The target is a bacterial four helix bundle protein.

Target sequence: MEKNVKKELDTIKQMVLRWQKSYLGWARDDGGNDYLIEEFSEEISMYVSPLVRRLCENDFLTSFEHHEFMDSCYNQLNELHDLIKIKEAETKTKPKGIWA

Starting antibody Fv, numbered sequentially along each chain: VH: QVQLVESGGGVVRPGRSLRLSCAASGFTFSDHRMNWVRQAPGKGLEWVAYILAVGNLKYYRDSVKGRFTISRDDSKNTLYLQMNSLRTEDTAVYYCAREVRVGPDPRPPQHAMDVWGLGTTVTVSS VL: DIVMTQSPLSLSVTPGEPASISCRSSQSHVHSDGKTYPDWYLQKPGHSPQLLIYLDSDRASGVPDRFSGSGSGTEYTLKISRVEAEDVGVYYCMQRWMPYITFGQGTKLEIK

All structures and effects on binding here are computed predictions, presumably reasonable guesses but not measurements.

## Mutant 1: Glutamate and tryptophan

The predicted outcome of heavy-chain D105→E / light-chain R96→W is a loss of binding. Heavy-chain D105 rests against target M15 and forms a salt bridge with target R18, while light-chain R96 has no consistent partner. The mutant cannot be placed reliably on the target, so contacts cannot explain the loss. The starting design remains our reference, the best so far, on which the next mutant is built.

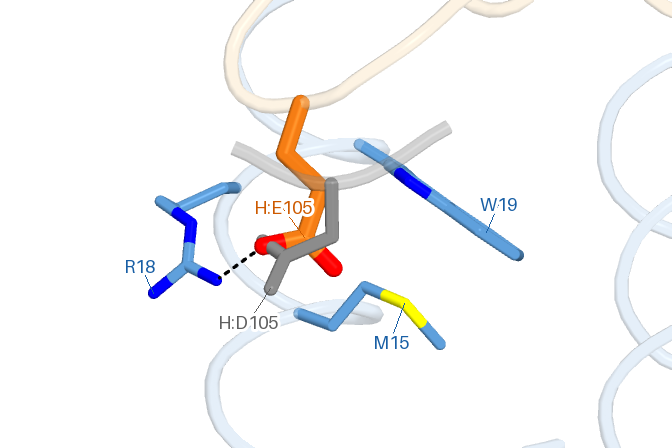
Heavy-chain D105→E near target M15, R18 and W19, with the old side chain gray, the new one orange and target residues blue. Only one of the repeated predictions is pictured each time, with dashes for its possible hydrogen bonds; only those that persist from model to model count as bonds in the text.

## Mutant 2: Two phenylalanines

According to the prediction, heavy-chain P109→F / light-chain M98→F makes the binder worse at holding the target. The proline lies against target W19 and E43, and the methionine against target W26, Y35 and E39. Aromatic rings may crowd these sites, but the mutant's placement is too uncertain to tell.

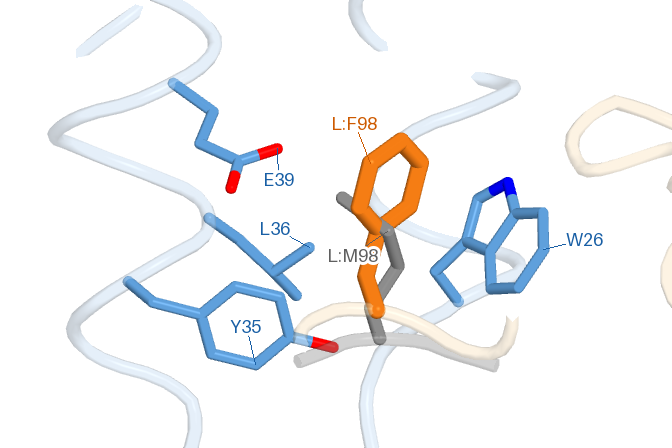
Light-chain M98→F beside target W26, Y35, L36 and E39.

## Mutant 3: Glycine in CDR-L3

Introducing light-chain M98→G greatly raises the binder's predicted affinity. The methionine's packing and its backbone hydrogen bond to target Y35 give way to a backbone bond with R28, in a target loop.

Light-chain H29 and H31 gain hydrogen bonds to the target backbone at W26 and S22, respectively, and heavy-chain A53 meets target M46, although heavy-chain D105 lets go of target M15 and R18. A small, flexible glycine may let the light chain settle more comfortably. This mutant becomes the reference.

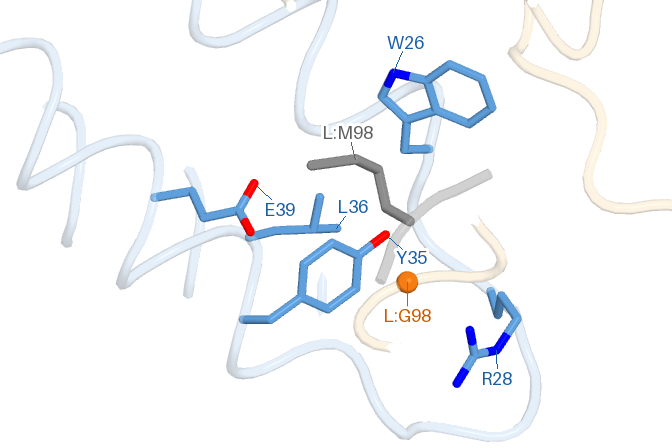
Light-chain M98→G among target W26, R28, Y35, L36 and E39.

## Mutant 4: Glycine in CDR-H3

The computed result of heavy-chain R107→G is no real change in binding. Arginine and glycine both only graze target W19, suggesting that the long side chain contributes little. Heavy-chain P109 picks up a contact with target Y23, without evident benefit, and the reference stays.

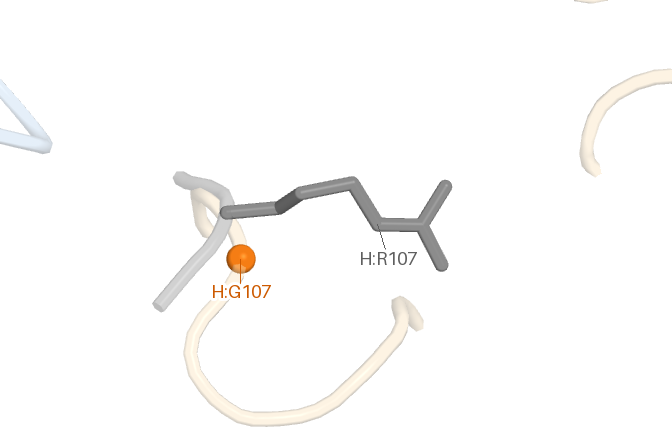
Heavy-chain R107→G, with no target residue near enough to draw.

## Mutant 5: Neighbors in CDR-H3

The prediction is that heavy-chain P106→W / R107→G makes the binder better at holding the target. Where the proline only brushes target R18 and W19, the tryptophan packs against target M15, and the glycine's backbone now hydrogen-bonds to target W19.

A broad aromatic ring is a natural partner for methionine. Since the glycine alone makes little difference, the tryptophan probably drives the gain, though it may need its flexible neighbor. Both changes join light-chain G98 in the reference.

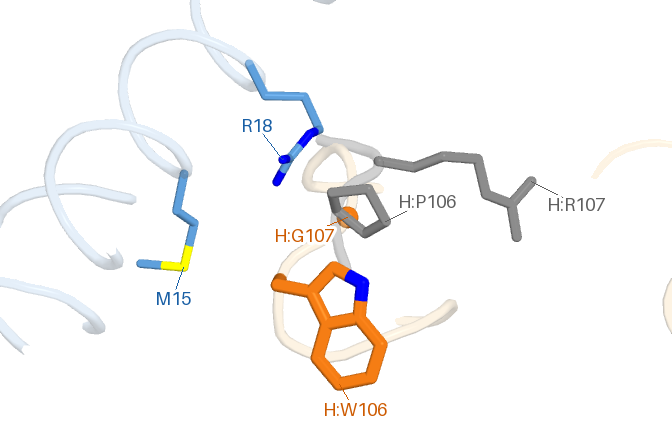
Heavy-chain P106→W / R107→G next to target M15 and R18.

## Mutant 6: Arginine to glutamine

Putting heavy-chain R101→Q into the binder lowers its computed affinity. Both side chains lie against target Y47, but the salt bridge to target E43 becomes a hydrogen bond from a neutral amide. This acidic site appears to prefer a positive charge, so the arginine stays.

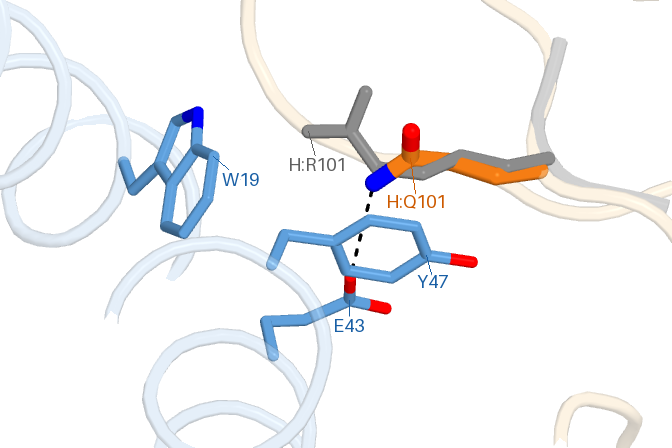
Heavy-chain R101→Q with target W19, E43 and Y47.

## Mutant 7: Lysine to serine

The outcome of light-chain K35→S is essentially unchanged predicted binding. Either residue only skims target W26. Elsewhere, gains and losses may cancel: heavy-chain Q110 reaches target W26, for example, while heavy-chain R33 loses its salt bridge to target E43. The change is not carried forward.

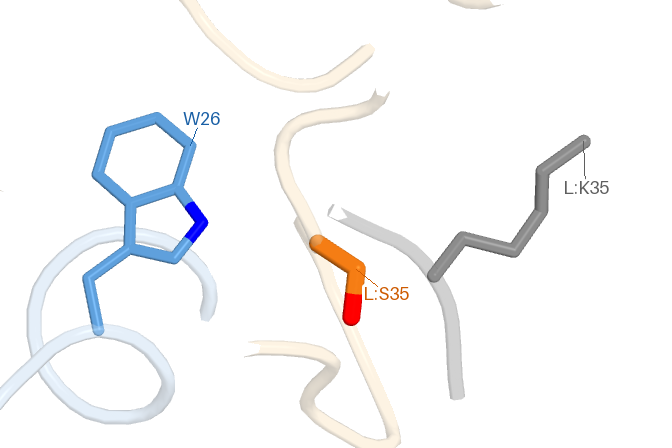
Light-chain K35→S near target W26, with the old binder overlaid on the new pose.

## Mutant 8: Aspartate and isoleucine

As modelled, heavy-chain W106→D / P109→I weakens the binder's hold. The aspartate gives up the tryptophan's packing against target M15 and scarcely reaches target R18. The isoleucine keeps the proline's contacts with target W19 and Y23, loses E43, and adds backbone hydrogen bonds to S22 and W26. The missing aromatic ring is a plausible cost, but the two changes cannot be separated here.

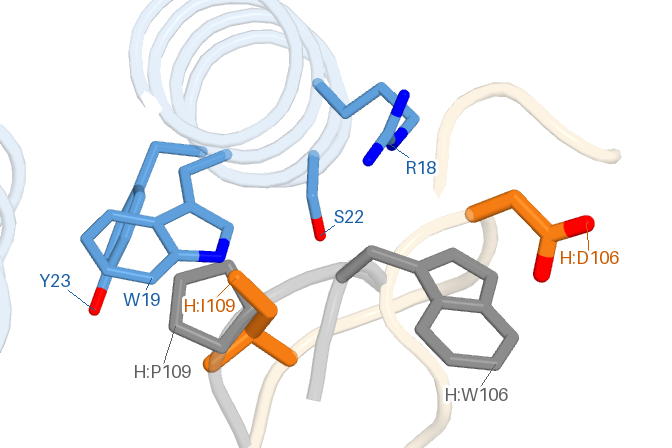
Heavy-chain W106→D / P109→I near target R18, W19, S22 and Y23, with the old binder overlaid on the new pose.

## Mutant 9: Phenylalanine in CDR-L1

Introducing light-chain S32→F lowers the expected affinity. The serine nestles against target G25, their backbones joined by a hydrogen bond, whereas the phenylalanine finds no lasting contact. Neighboring light-chain H31 also loses its bond to target S22. A glycine in a helix allows a close approach, which a rigid ring may obstruct.

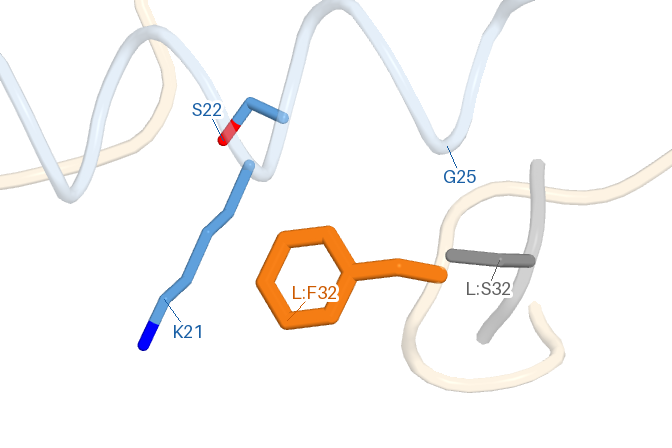
Light-chain S32→F beside target K21, S22 and G25.

## Mutant 10: Two light-chain loops

The modelled outcome of light-chain H31→N / W97→Y is a loss of binding. The histidine hydrogen-bonds to the backbone of target S22 and covers G25 and W26, while the asparagine makes only glancing contacts. The tyrosine lies against target R28, as the tryptophan does. That points toward the histidine's loss as the cause, though neither change is tested alone.

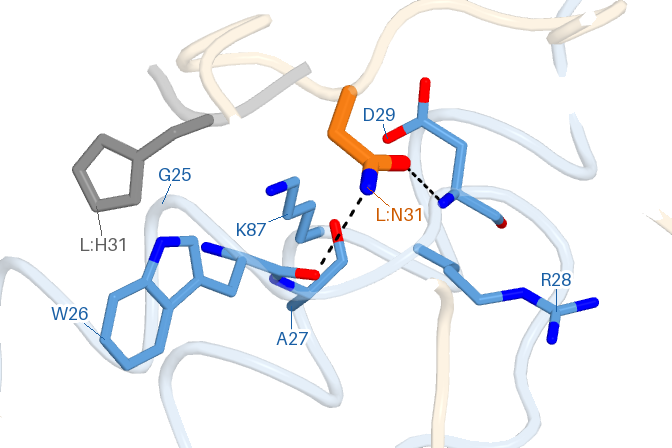
Light-chain H31→N near target G25, W26, A27 and K87, with the old binder overlaid on the new pose.

## Mutant 11: Arginine in CDR-H2

According to the prediction, heavy-chain Y50→R leaves the binder no better or worse at holding the target. A hydrogen bond to target E39 becomes a salt bridge, but heavy-chain L52 slips off that glutamate and light-chain G98 loses its bond to target R28. These losses may offset the new charge pair. The reference keeps its tyrosine.

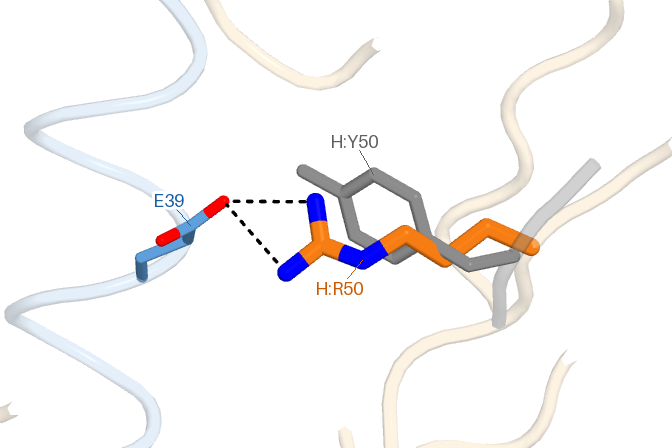
Heavy-chain Y50→R with target E39.

## Mutant 12: Tryptophan to valine

Bringing heavy-chain W106→V into the binder reduces its predicted affinity. The packing against target M15 disappears, leaving only a faint touch on target R18. Valine is hydrophobic but apparently too short. With heavy-chain G107 still present, this result supports the tryptophan's role in mutant 5.

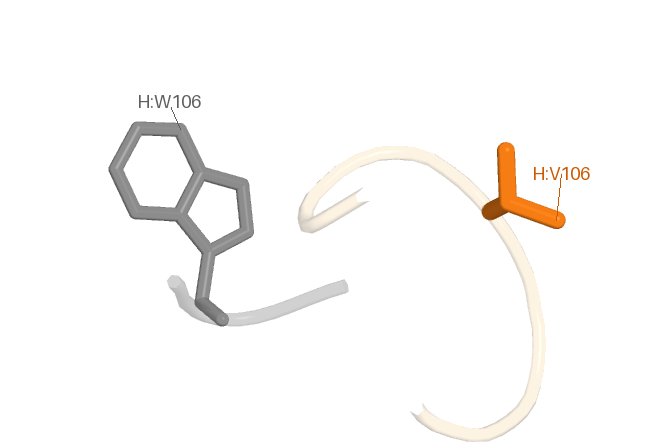
Heavy-chain W106→V, with the old binder overlaid on the new pose and no target residue near enough to draw.

## Mutant 13: Tyrosine in CDR-H1

The expected result of heavy-chain R33→Y is weaker binding. The arginine forms salt bridges with target E39, E42 and E43, an acidic cluster on one helix. Tyrosine still leans on E42 and hydrogen-bonds to E43, but it cannot balance their charge, which likely explains the drop.

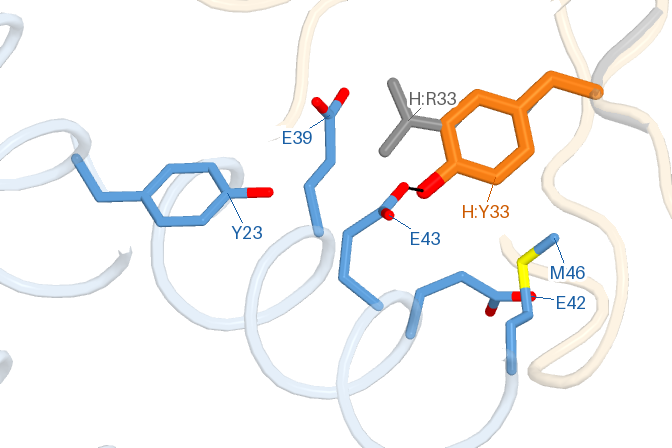
Heavy-chain R33→Y among target Y23, E39, E42, E43 and M46.

## Mutant 14: Serine and methionine

In the prediction, heavy-chain R33→S / A53→M makes the binder far worse at holding the target. The serine loses the arginine's salt bridges and hardly reaches target E42. The methionine retains the alanine's backbone bond to target E42 and contact with M46, and adds packing against E42. Leaving the acidic cluster without its arginine probably hurts, as in mutant 13, though the methionine may contribute.

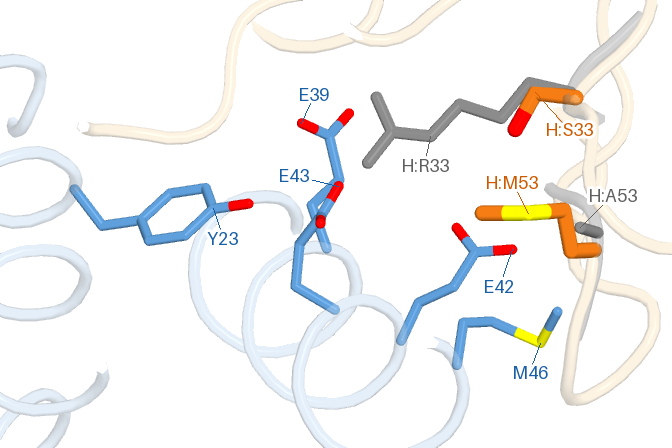
Heavy-chain R33→S / A53→M with target Y23, E39, E42, E43 and M46.

## Mutant 15: Both CDR3 loops

Introducing heavy-chain P108→K / light-chain G98→F sharply lowers the modelled affinity. The proline rests on target S22, while the lysine has no stable partner. The phenylalanine trades the glycine's bond to target R28 for contacts with W26, Y35, L36 and E39, and light-chain H29 and H31 lose their links to target R28 and S22, respectively.

This resembles the starting methionine's arrangement. Bulk here may gain local packing at the expense of CDR-L1, although the lysine could share the blame.

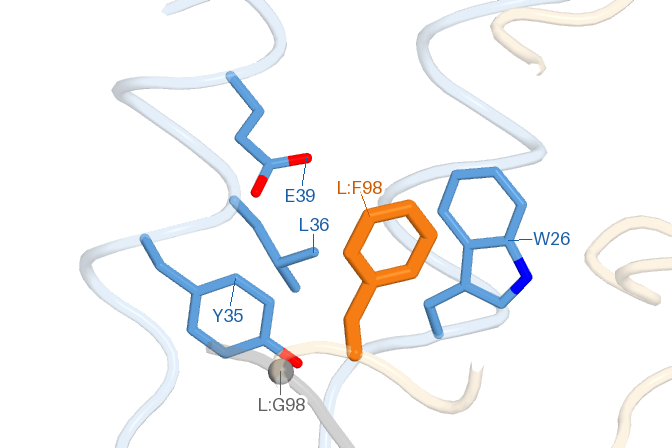
Light-chain G98→F beside target W26, Y35, L36 and E39.

## Mutant 16: Alanine and asparagine

The predicted outcome of heavy-chain P108→A / light-chain H31→N is a large loss of binding. Both original residues engage target S22, the proline by packing and the histidine by a hydrogen bond. The alanine only grazes it, and the asparagine keeps just the contact with target W26. Loosening the same patch from both chains may explain the size of the drop.

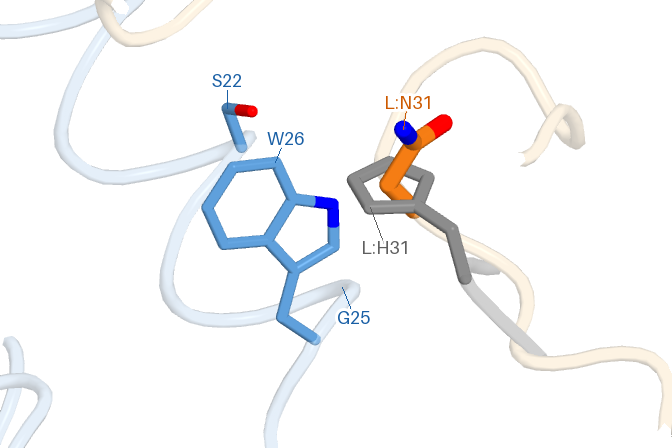
Light-chain H31→N with target S22, G25 and W26.

## Mutant 17: Leucine and arginine

As computed, heavy-chain P109→L / light-chain S32→R leaves the binder with a much weaker hold. The leucine preserves the proline's contacts with target W19, Y23 and E43, and the arginine preserves the serine's with target G25. However, the arginine sits close to positively charged target K87, and heavy-chain Y59 and G107 lose their hydrogen bonds to target E38 and W19. Repulsion and a shifted CDR-H3 could both play a part.

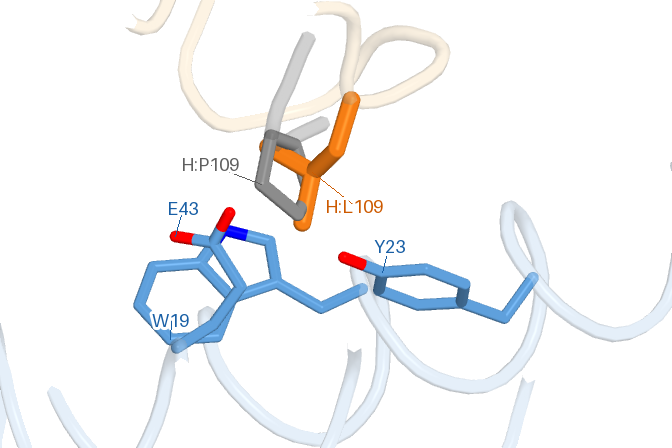
Heavy-chain P109→L next to target W19, Y23 and E43.

## Mutant 18: Valine to serine

Putting light-chain V30→S into the binder lowers its expected affinity. The valine only brushes target G25 and W26, and the serine target K87, so local contacts do not explain the result. The effect may be indirect, since CDR-H3 contacts rearrange and heavy-chain W106 leaves target M15.

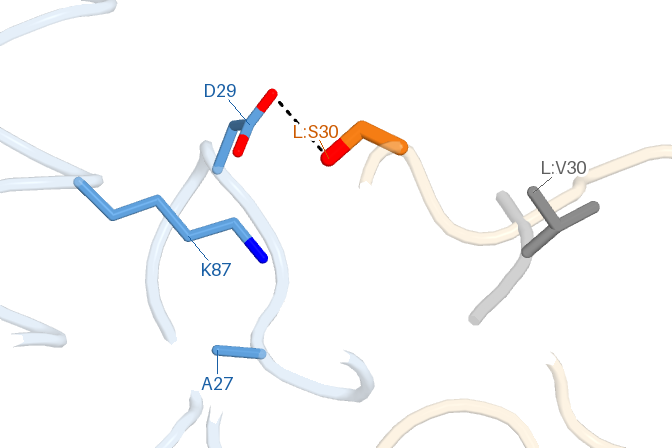
Light-chain V30→S near target A27, D29 and K87, with the old binder overlaid on the new pose.

## What the predictions favor

The best design overall is mutant 5, carrying heavy-chain P106→W / R107→G and light-chain M98→G. It is predicted to bind far better than the start, and its interface is modelled with confidence.

Final sequences: VH: QVQLVESGGGVVRPGRSLRLSCAASGFTFSDHRMNWVRQAPGKGLEWVAYILAVGNLKYYRDSVKGRFTISRDDSKNTLYLQMNSLRTEDTAVYYCAREVRVGPDWGPPQHAMDVWGLGTTVTVSS VL: DIVMTQSPLSLSVTPGEPASISCRSSQSHVHSDGKTYPDWYLQKPGHSPQLLIYLDSDRASGVPDRFSGSGSGTEYTLKISRVEAEDVGVYYCMQRWGPYITFGQGTKLEIK

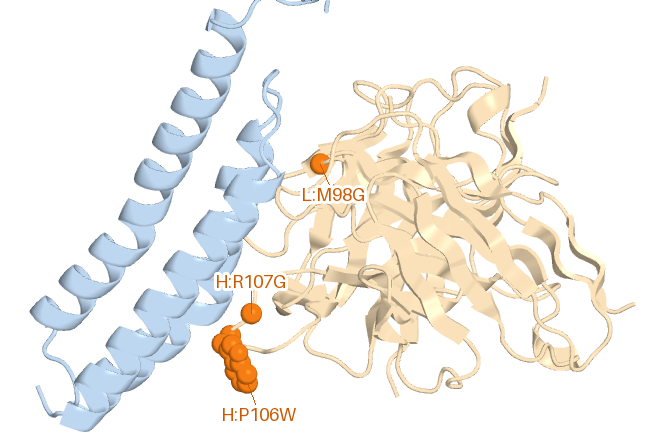
The whole final complex, with the target pale blue, the binder pale orange and side chains that differ from the start as orange spheres.

Along the target's acidic helix, the predictions favor arginine at heavy-chain 33, facing E39, E42 and E43, and at heavy-chain 101, facing E43. Neutral replacements fare worse, while another arginine at heavy-chain 50 adds no clear benefit. Heavy-chain L52, A53, V54, L57 and Y59 supply the surrounding packing, from target Y35 to M46.

Target M15 appears to want a large aromatic partner, supplied by heavy-chain W106, with G107 alongside bonding to target W19. Prolines at heavy-chain 108 and 109 cover target W19, S22 and Y23 and look worth keeping, though they are only ever replaced alongside other changes.

Around target G25, W26 and R28, the predictions favor a close-fitting light chain, with glycine at 98, a small serine at 32, valine at 30 and probably histidine at 31. They argue against bulk at light-chain 32 or 98, short side chains at heavy-chain 106 and, more tentatively, positive charge near target K87.